# Nanobody variants against an anaerobic ribonucleotide reductase activator

The nanobody covered a surface made mostly of loops on the bacterial anaerobic ribonucleoside-triphosphate reductase-activating protein. All structures were computed, and the binding changes reflect how a model rated each variant's interface, not measurements.

Target sequence: MNYHDIKHDDMNNGPGLRVTLFVSGCDHYCNGCQNPETWDTKSGIPFDDTAIEEIFEQLNNDYISGITFSGGDPLNANNRVEVCSLIHQIRLKYGKSKSIWIYTGYTWEEIVNTLTPVLLGVDVLIDGMFDKDLADVNYHWAGSTNQRVIDVQRSLEEKKVILYKDNIGND

Starting nanobody: EVQLVESGGGQVETGGSLRLSCQASGSTSGLHVMAWFRQRPGKEREFVATIKLSDDTTTYGSSVKGRFTISRDNAKSTVYLQMNSLKPEDTAVYYCYANNPLFYSWGQGTQVTVSS

Numbering runs sequentially along each chain, with no antibody scheme. At the start, the binder's framework met target K7, D9, M11, L17 and Y63, while its CDR loops reached target P15, G16, L17, D62 and Y63. Every swap was in the binder, and each variant was compared with the parent, the best design up to that point.

## 1. Position 104

The swap was Y to E at position 104 in CDR3, where the tyrosine had rested against target P15 and G16. It was predicted to be severely damaging. The model found no reliable placement for the binder, perhaps because proline and glycine offer nothing to offset a negative charge.

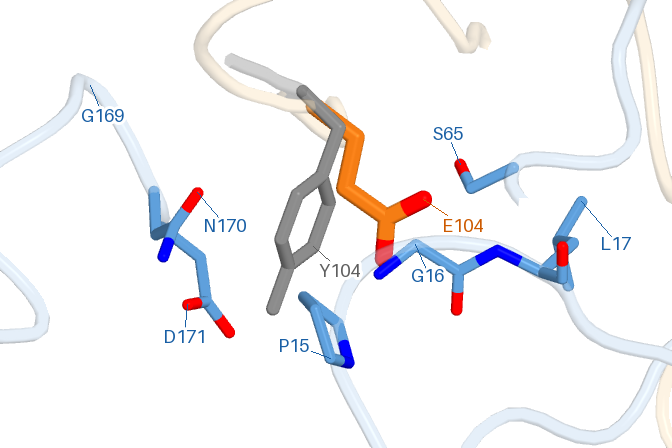
Y to E at position 104 is overlaid on the parent's pose near target P15 and G16, with the old side chain gray, the new one orange and target residues blue. Throughout, dashed lines are the polar contacts of just the one model drawn; some don't hold up in repeat predictions, and the text doesn't count them.

## 2. Positions 33, 52 and 104

This variant combined V to F at position 33, K to N at position 52 and Y to N at position 104. The valine had touched target D62 and Y63, the lysine D62, and the tyrosine P15 and G16. The prediction was of heavy damage, and the binding mode became uncertain. Added bulk and lost positive charge beside D62 were both plausible causes.

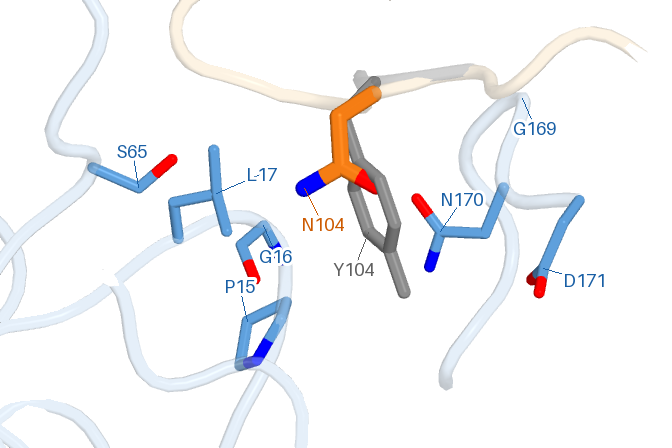
Y to N at position 104 is overlaid on the parent's pose near target P15 and G16.

## 3. Positions 50, 103 and 105

The swaps were T to G at position 50, F to S at position 103 and S to H at position 105. Only the threonine had a steady contact, with target Y63. Together they were predicted to be very damaging, leaving no dependable pose. Glycine may have withdrawn support from Y63, though the CDR3 swaps could also have altered that loop's shape.

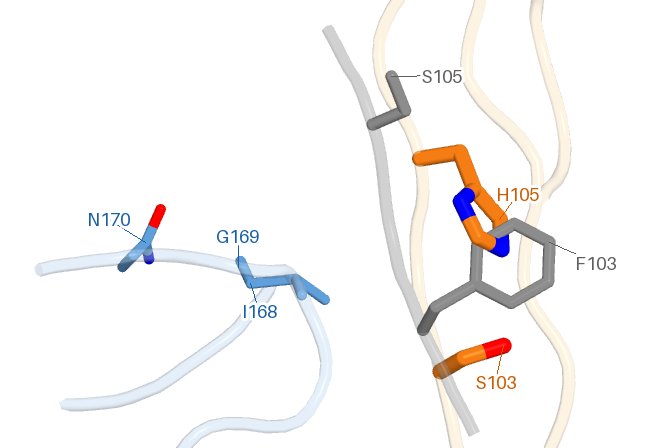
F to S at position 103 and S to H at position 105 appear with target I168, G169 and N170.

## 4. Positions 97, 104 and 105

CDR3 received Y to L at position 97, Y to F at position 104 and S to F at position 105. The tyrosines had lain against target L17 and P15/G16 respectively, while the serine had no regular partner. This set was predicted to be strongly damaging. With the pose unresolved, the loss of either hydroxyl could not be separated from the changes in shape.

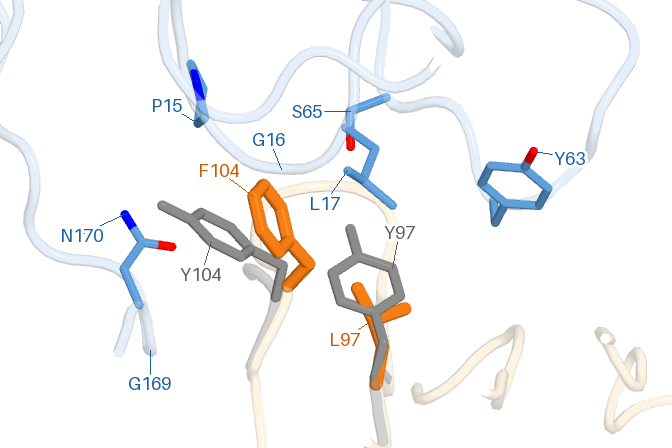
Y to L at position 97 and Y to F at position 104 are overlaid on the parent's pose near target P15, G16 and L17.

## 5. Positions 52, 103 and 104

The variant carried K to R at position 52, F to Y at position 103 and Y to G at position 104. The lysine had touched target D62 and the tyrosine P15 and G16; the phenylalanine had no lasting contact. The combination was predicted to be advantageous and became the parent.

Binder R52 formed a salt bridge with target D62, while binder Y103 and G104 only grazed the P15/G16 loop. The pose shifted, and binder R45 left target M11. Binder N100 and P101 gained backbone hydrogen bonds to target S65 and S99 respectively, and the proline also met target S97. Glycine may have let CDR3 settle closer while arginine secured the acid, but no swap was tested alone.

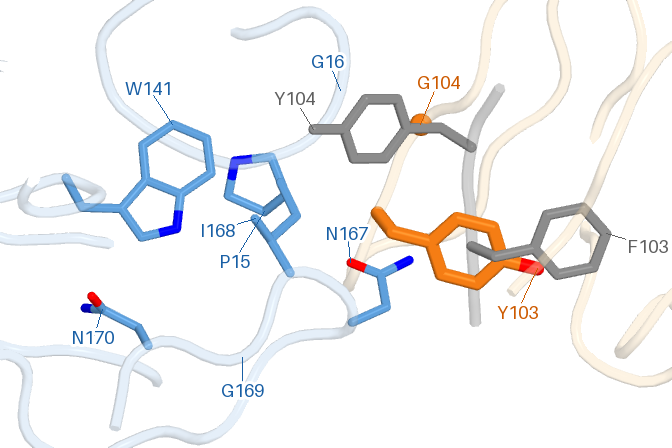
F to Y at position 103 and Y to G at position 104 appear with target P15, G16 and N167.

## 6. Positions 97, 102 and 104

Next came Y to R at position 97, L to Y at position 102 and G to N at position 104. The tyrosine had contacted target L17 and hydrogen-bonded to its backbone, the leucine had a backbone hydrogen bond to target Y164, and the glycine had brushed P15 and G16. The swaps were predicted to be highly damaging, and no clear pose emerged. Arginine probably made a poor neighbor for the hydrophobic L17.

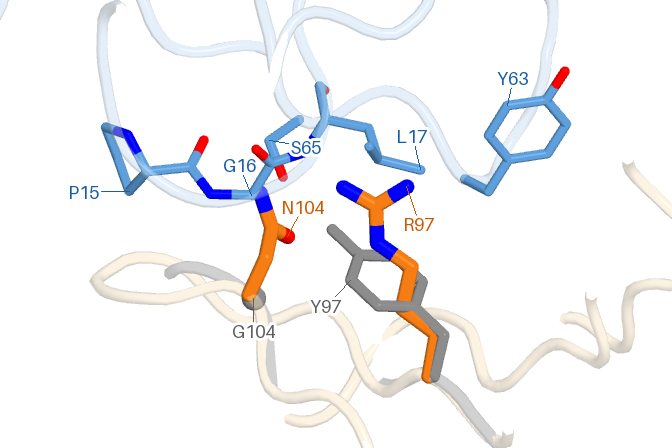
Y to R at position 97 and G to N at position 104 are overlaid on the parent's pose near target G16, L17 and Y63.

## 7. Positions 52, 101 and 104

This variant had R to Y at position 52, P to K at position 101 and G to K at position 104. The arginine had paired with target D62, the proline had sat against target S97 and S99, and the glycine had skimmed P15 and G16. Severe damage was predicted, with no trustworthy placement. Losing the salt bridge or putting a lysine near target K96 could have contributed.

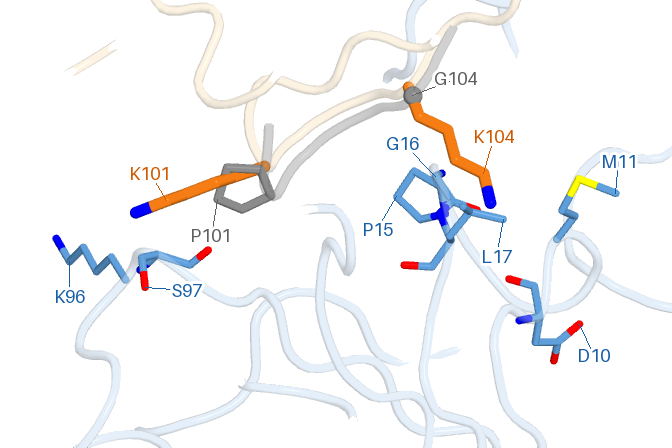
P to K at position 101 and G to K at position 104 are overlaid on the parent's pose near target P15, G16, K96 and S97.

## 8. Positions 33, 50 and 101

The swaps were V to R at position 33, T to V at position 50 and P to G at position 101. The valine had contacted target D62 and Y63, the threonine had just reached them, and the proline had met target S97 and S99. The trio was predicted to be very damaging, and the pose was left in doubt. Arginine may have crowded the site, and glycine may have loosened CDR3.

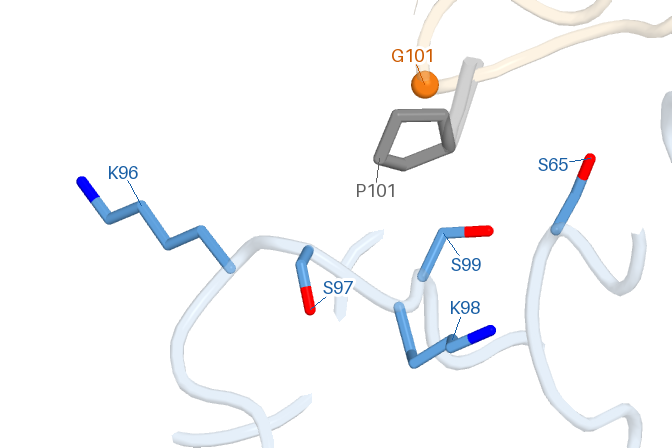
P to G at position 101 is overlaid on the parent's pose near target S97, K98 and S99.

## 9. Position 97

A single swap, Y to W at position 97, replaced the ring that lay against target L17 and hydrogen-bonded to its backbone. It was predicted to be severely damaging, and the model could not settle on a pose. Tryptophan is larger and lacks the hydroxyl, so aromatic character alone appeared insufficient.

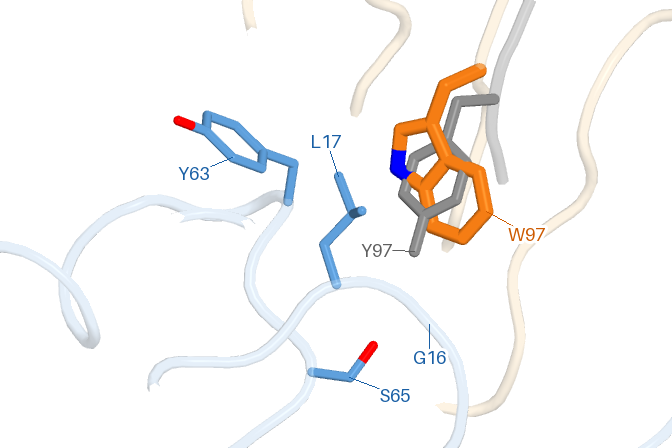
Y to W at position 97 appears with target G16, L17, Y63 and S65.

## 10. Position 33

V to F at position 33 changed the CDR1 residue resting on target D62 and Y63. The prediction was strongly damaging, without a credible pose. A phenyl ring was probably too large here, which might also account for the result of variant 2.

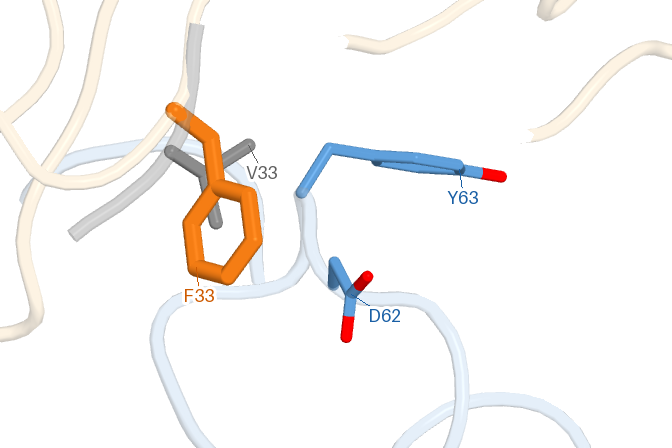
V to F at position 33 appears with target D62 and Y63.

## 11. Positions 52, 97 and 101

This variant joined R to L at position 52, Y to W at position 97 and P to T at position 101. The old residues had engaged target D62, L17 and S97/S99, in that order. It was predicted to be highly damaging and had no reliable pose. The tryptophan had done as much alone, so little could be learned about the other swaps.

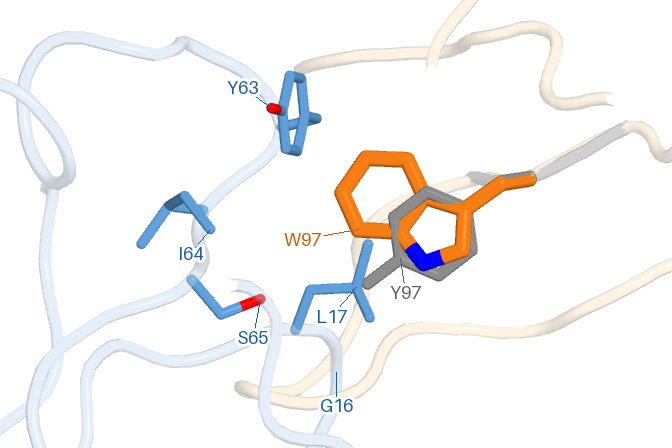
Y to W at position 97 is overlaid on the parent's pose near target L17 and Y63.

## 12. Positions 52, 103 and 104

The swaps were R to S at position 52, Y to Q at position 103 and G to N at position 104. The arginine had bridged to target D62, and the other two had lightly touched the P15/G16 loop. Heavy damage was predicted, and the placement became uncertain. Serine could not keep the charge pair, and asparagine may have restricted a backbone that glycine left free.

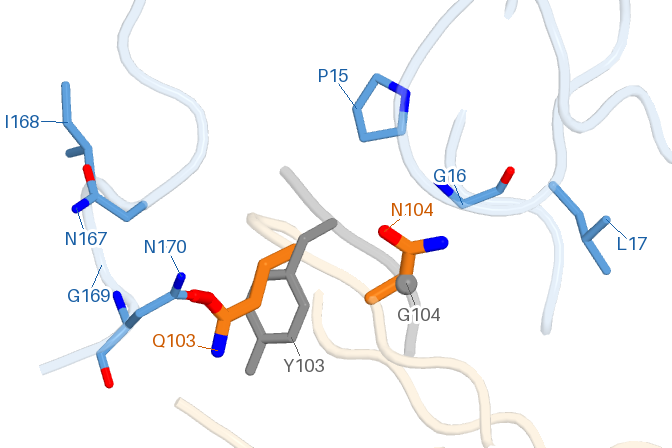
Y to Q at position 103 and G to N at position 104 appear with target P15, G16 and N167.

## 13. Positions 52, 97 and 101

Here the swaps were R to G at position 52, Y to W at position 97 and P to K at position 101, at the contacts with target D62, L17 and S97/S99 respectively. They were predicted to be very damaging, with no convincing pose. Again, the tryptophan alone could have explained it.

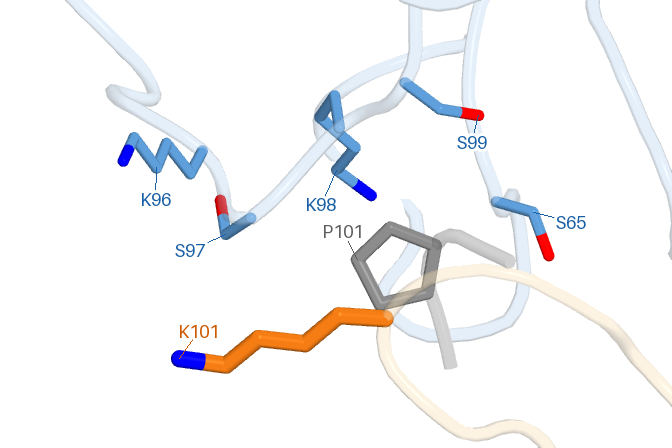
P to K at position 101 is overlaid on the parent's pose near target K96, S97 and S99.

## 14. Position 33

V to S at position 33 replaced the valine lying against target D62 and Y63. This swap was predicted to be strongly advantageous and was carried into the new parent.

The serine stayed against target D62 and hydrogen-bonded to its backbone. Binder R52 added close contact with D62, and binder Y97 reached target Y63. Binder N99 traded its hydrogen bonds to target Y63 and S65 for one to the D62 backbone. A small polar side chain likely let this loop nestle closer, consistent with the poor results for phenylalanine and arginine.

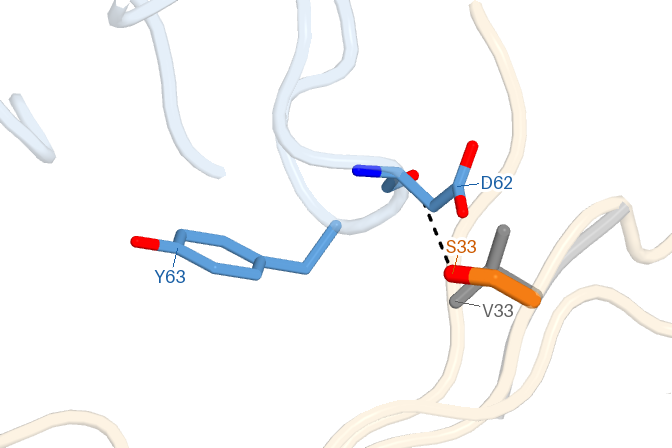
V to S at position 33 appears with target D62 and Y63.

## 15. Positions 52, 97 and 102

The variant combined R to A at position 52, Y to N at position 97 and L to G at position 102. The arginine had held target D62, the tyrosine had spanned L17 and Y63, and the leucine had grazed P15 and Y164. The set was predicted to be severely damaging, and no firm pose remained. The shorter side chains probably gave up too many contacts at once.

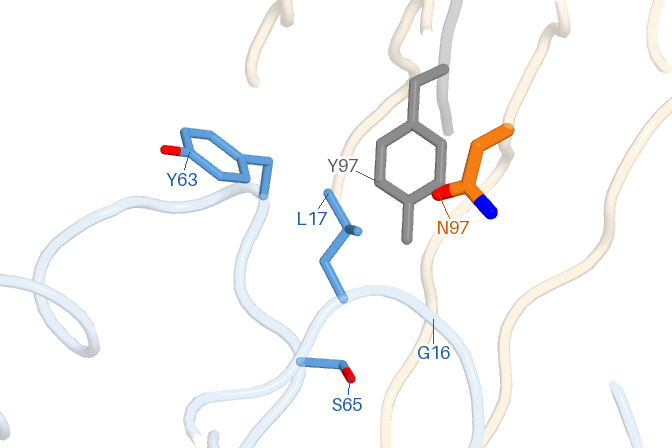
Y to N at position 97 appears with target L17 and Y63.

## 16. Positions 30, 57 and 102

The swaps were G to I at position 30, T to A at position 57 and L to F at position 102. Only the leucine had reached the target, brushing P15 and Y164. The variant was predicted to be advantageous and replaced the parent, carrying all three swaps.

Binder F102 lay against target S99, D123 and Y164, while binder I30 and A57 made no steady contact. A broader ring filling that patch was the likeliest explanation, although it was not tested alone.

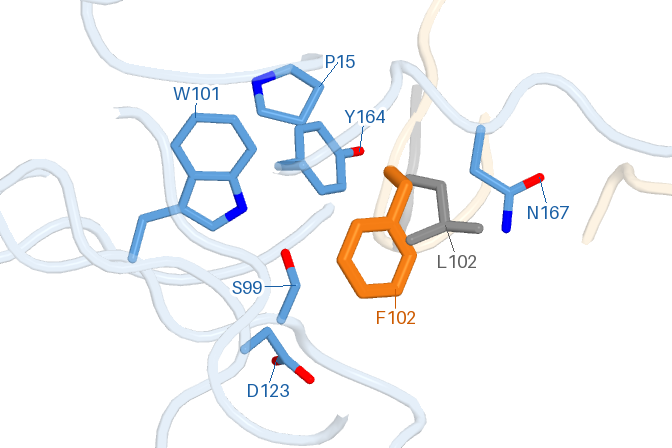
L to F at position 102 appears with target S99, W101, D123 and Y164.

## 17. Positions 33, 99 and 101

This variant had S to R at position 33, N to F at position 99 and P to Q at position 101. The serine and asparagine had both hydrogen-bonded to the backbone of target D62, and the proline had rested on target S97 and S99. The result was predicted to be highly damaging.

Binder R33 formed a salt bridge with target D62 and binder T59 gained a hydrogen bond to it, but binder R52 lost D62 entirely. Binder F99 touched target D62 and Y63, while binder Y97 left Y63. Binder Q101 hydrogen-bonded to the target backbone at K96 and kept the bond to S99. The new contacts apparently did not repay the two lost bonds to the D62 backbone.

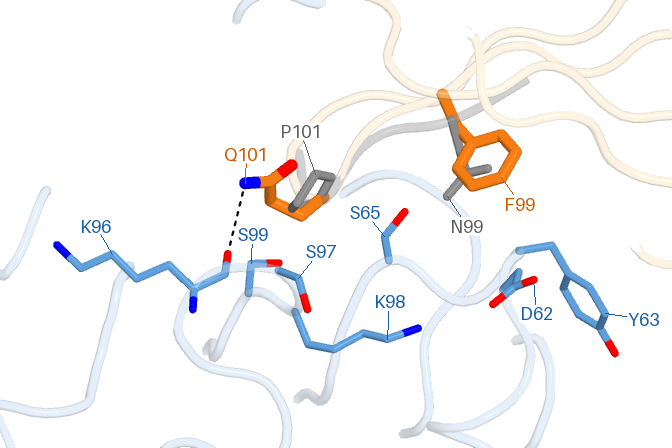
N to F at position 99 and P to Q at position 101 appear with target D62, Y63, K96 and S99.

## What the predictions favored

Variant 16 was the best overall, with a confidently modelled interface and a large predicted advantage over the start.

Final nanobody: EVQLVESGGGQVETGGSLRLSCQASGSTSILHSMAWFRQRPGKEREFVATIRLSDDATTYGSSVKGRFTISRDNAKSTVYLQMNSLKPEDTAVYYCYANNPFYGSWGQGTQVTVSS

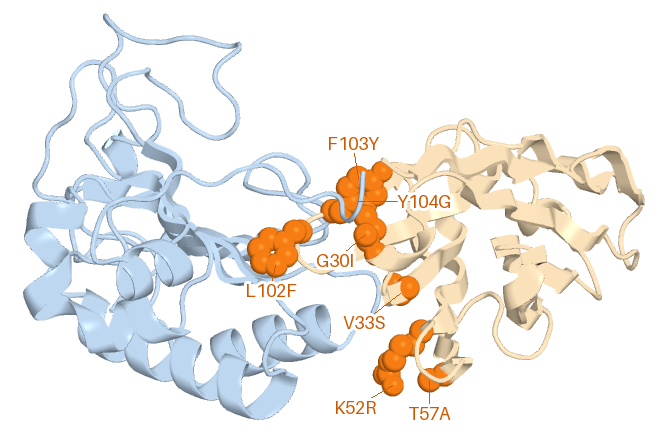
The final complex shows the target in pale blue, the binder in pale orange and side chains that differ from the start as orange spheres.

At target D62, the predictions favored arginine at binder position 52 for the charge, with a small polar serine at 33 and asparagine at 99 for the backbone. Target L17 and Y63 suited an aromatic cover of binder F37, F47, Y97 and W106, assisted by T50, with Y97 also bonding to the L17 backbone. In CDR3, the favored arrangement had binder N100 and P101 making backbone hydrogen bonds to target S65 and S99, phenylalanine at 102 against target D123 and Y164, and glycine at 104 beside target P15 and G16.

Single swaps argued against phenylalanine at binder position 33, tryptophan at 97 and glutamate at 104. Removing the positive charge at 52 or the proline at 101 was also disfavored, though only ever in combination with other swaps.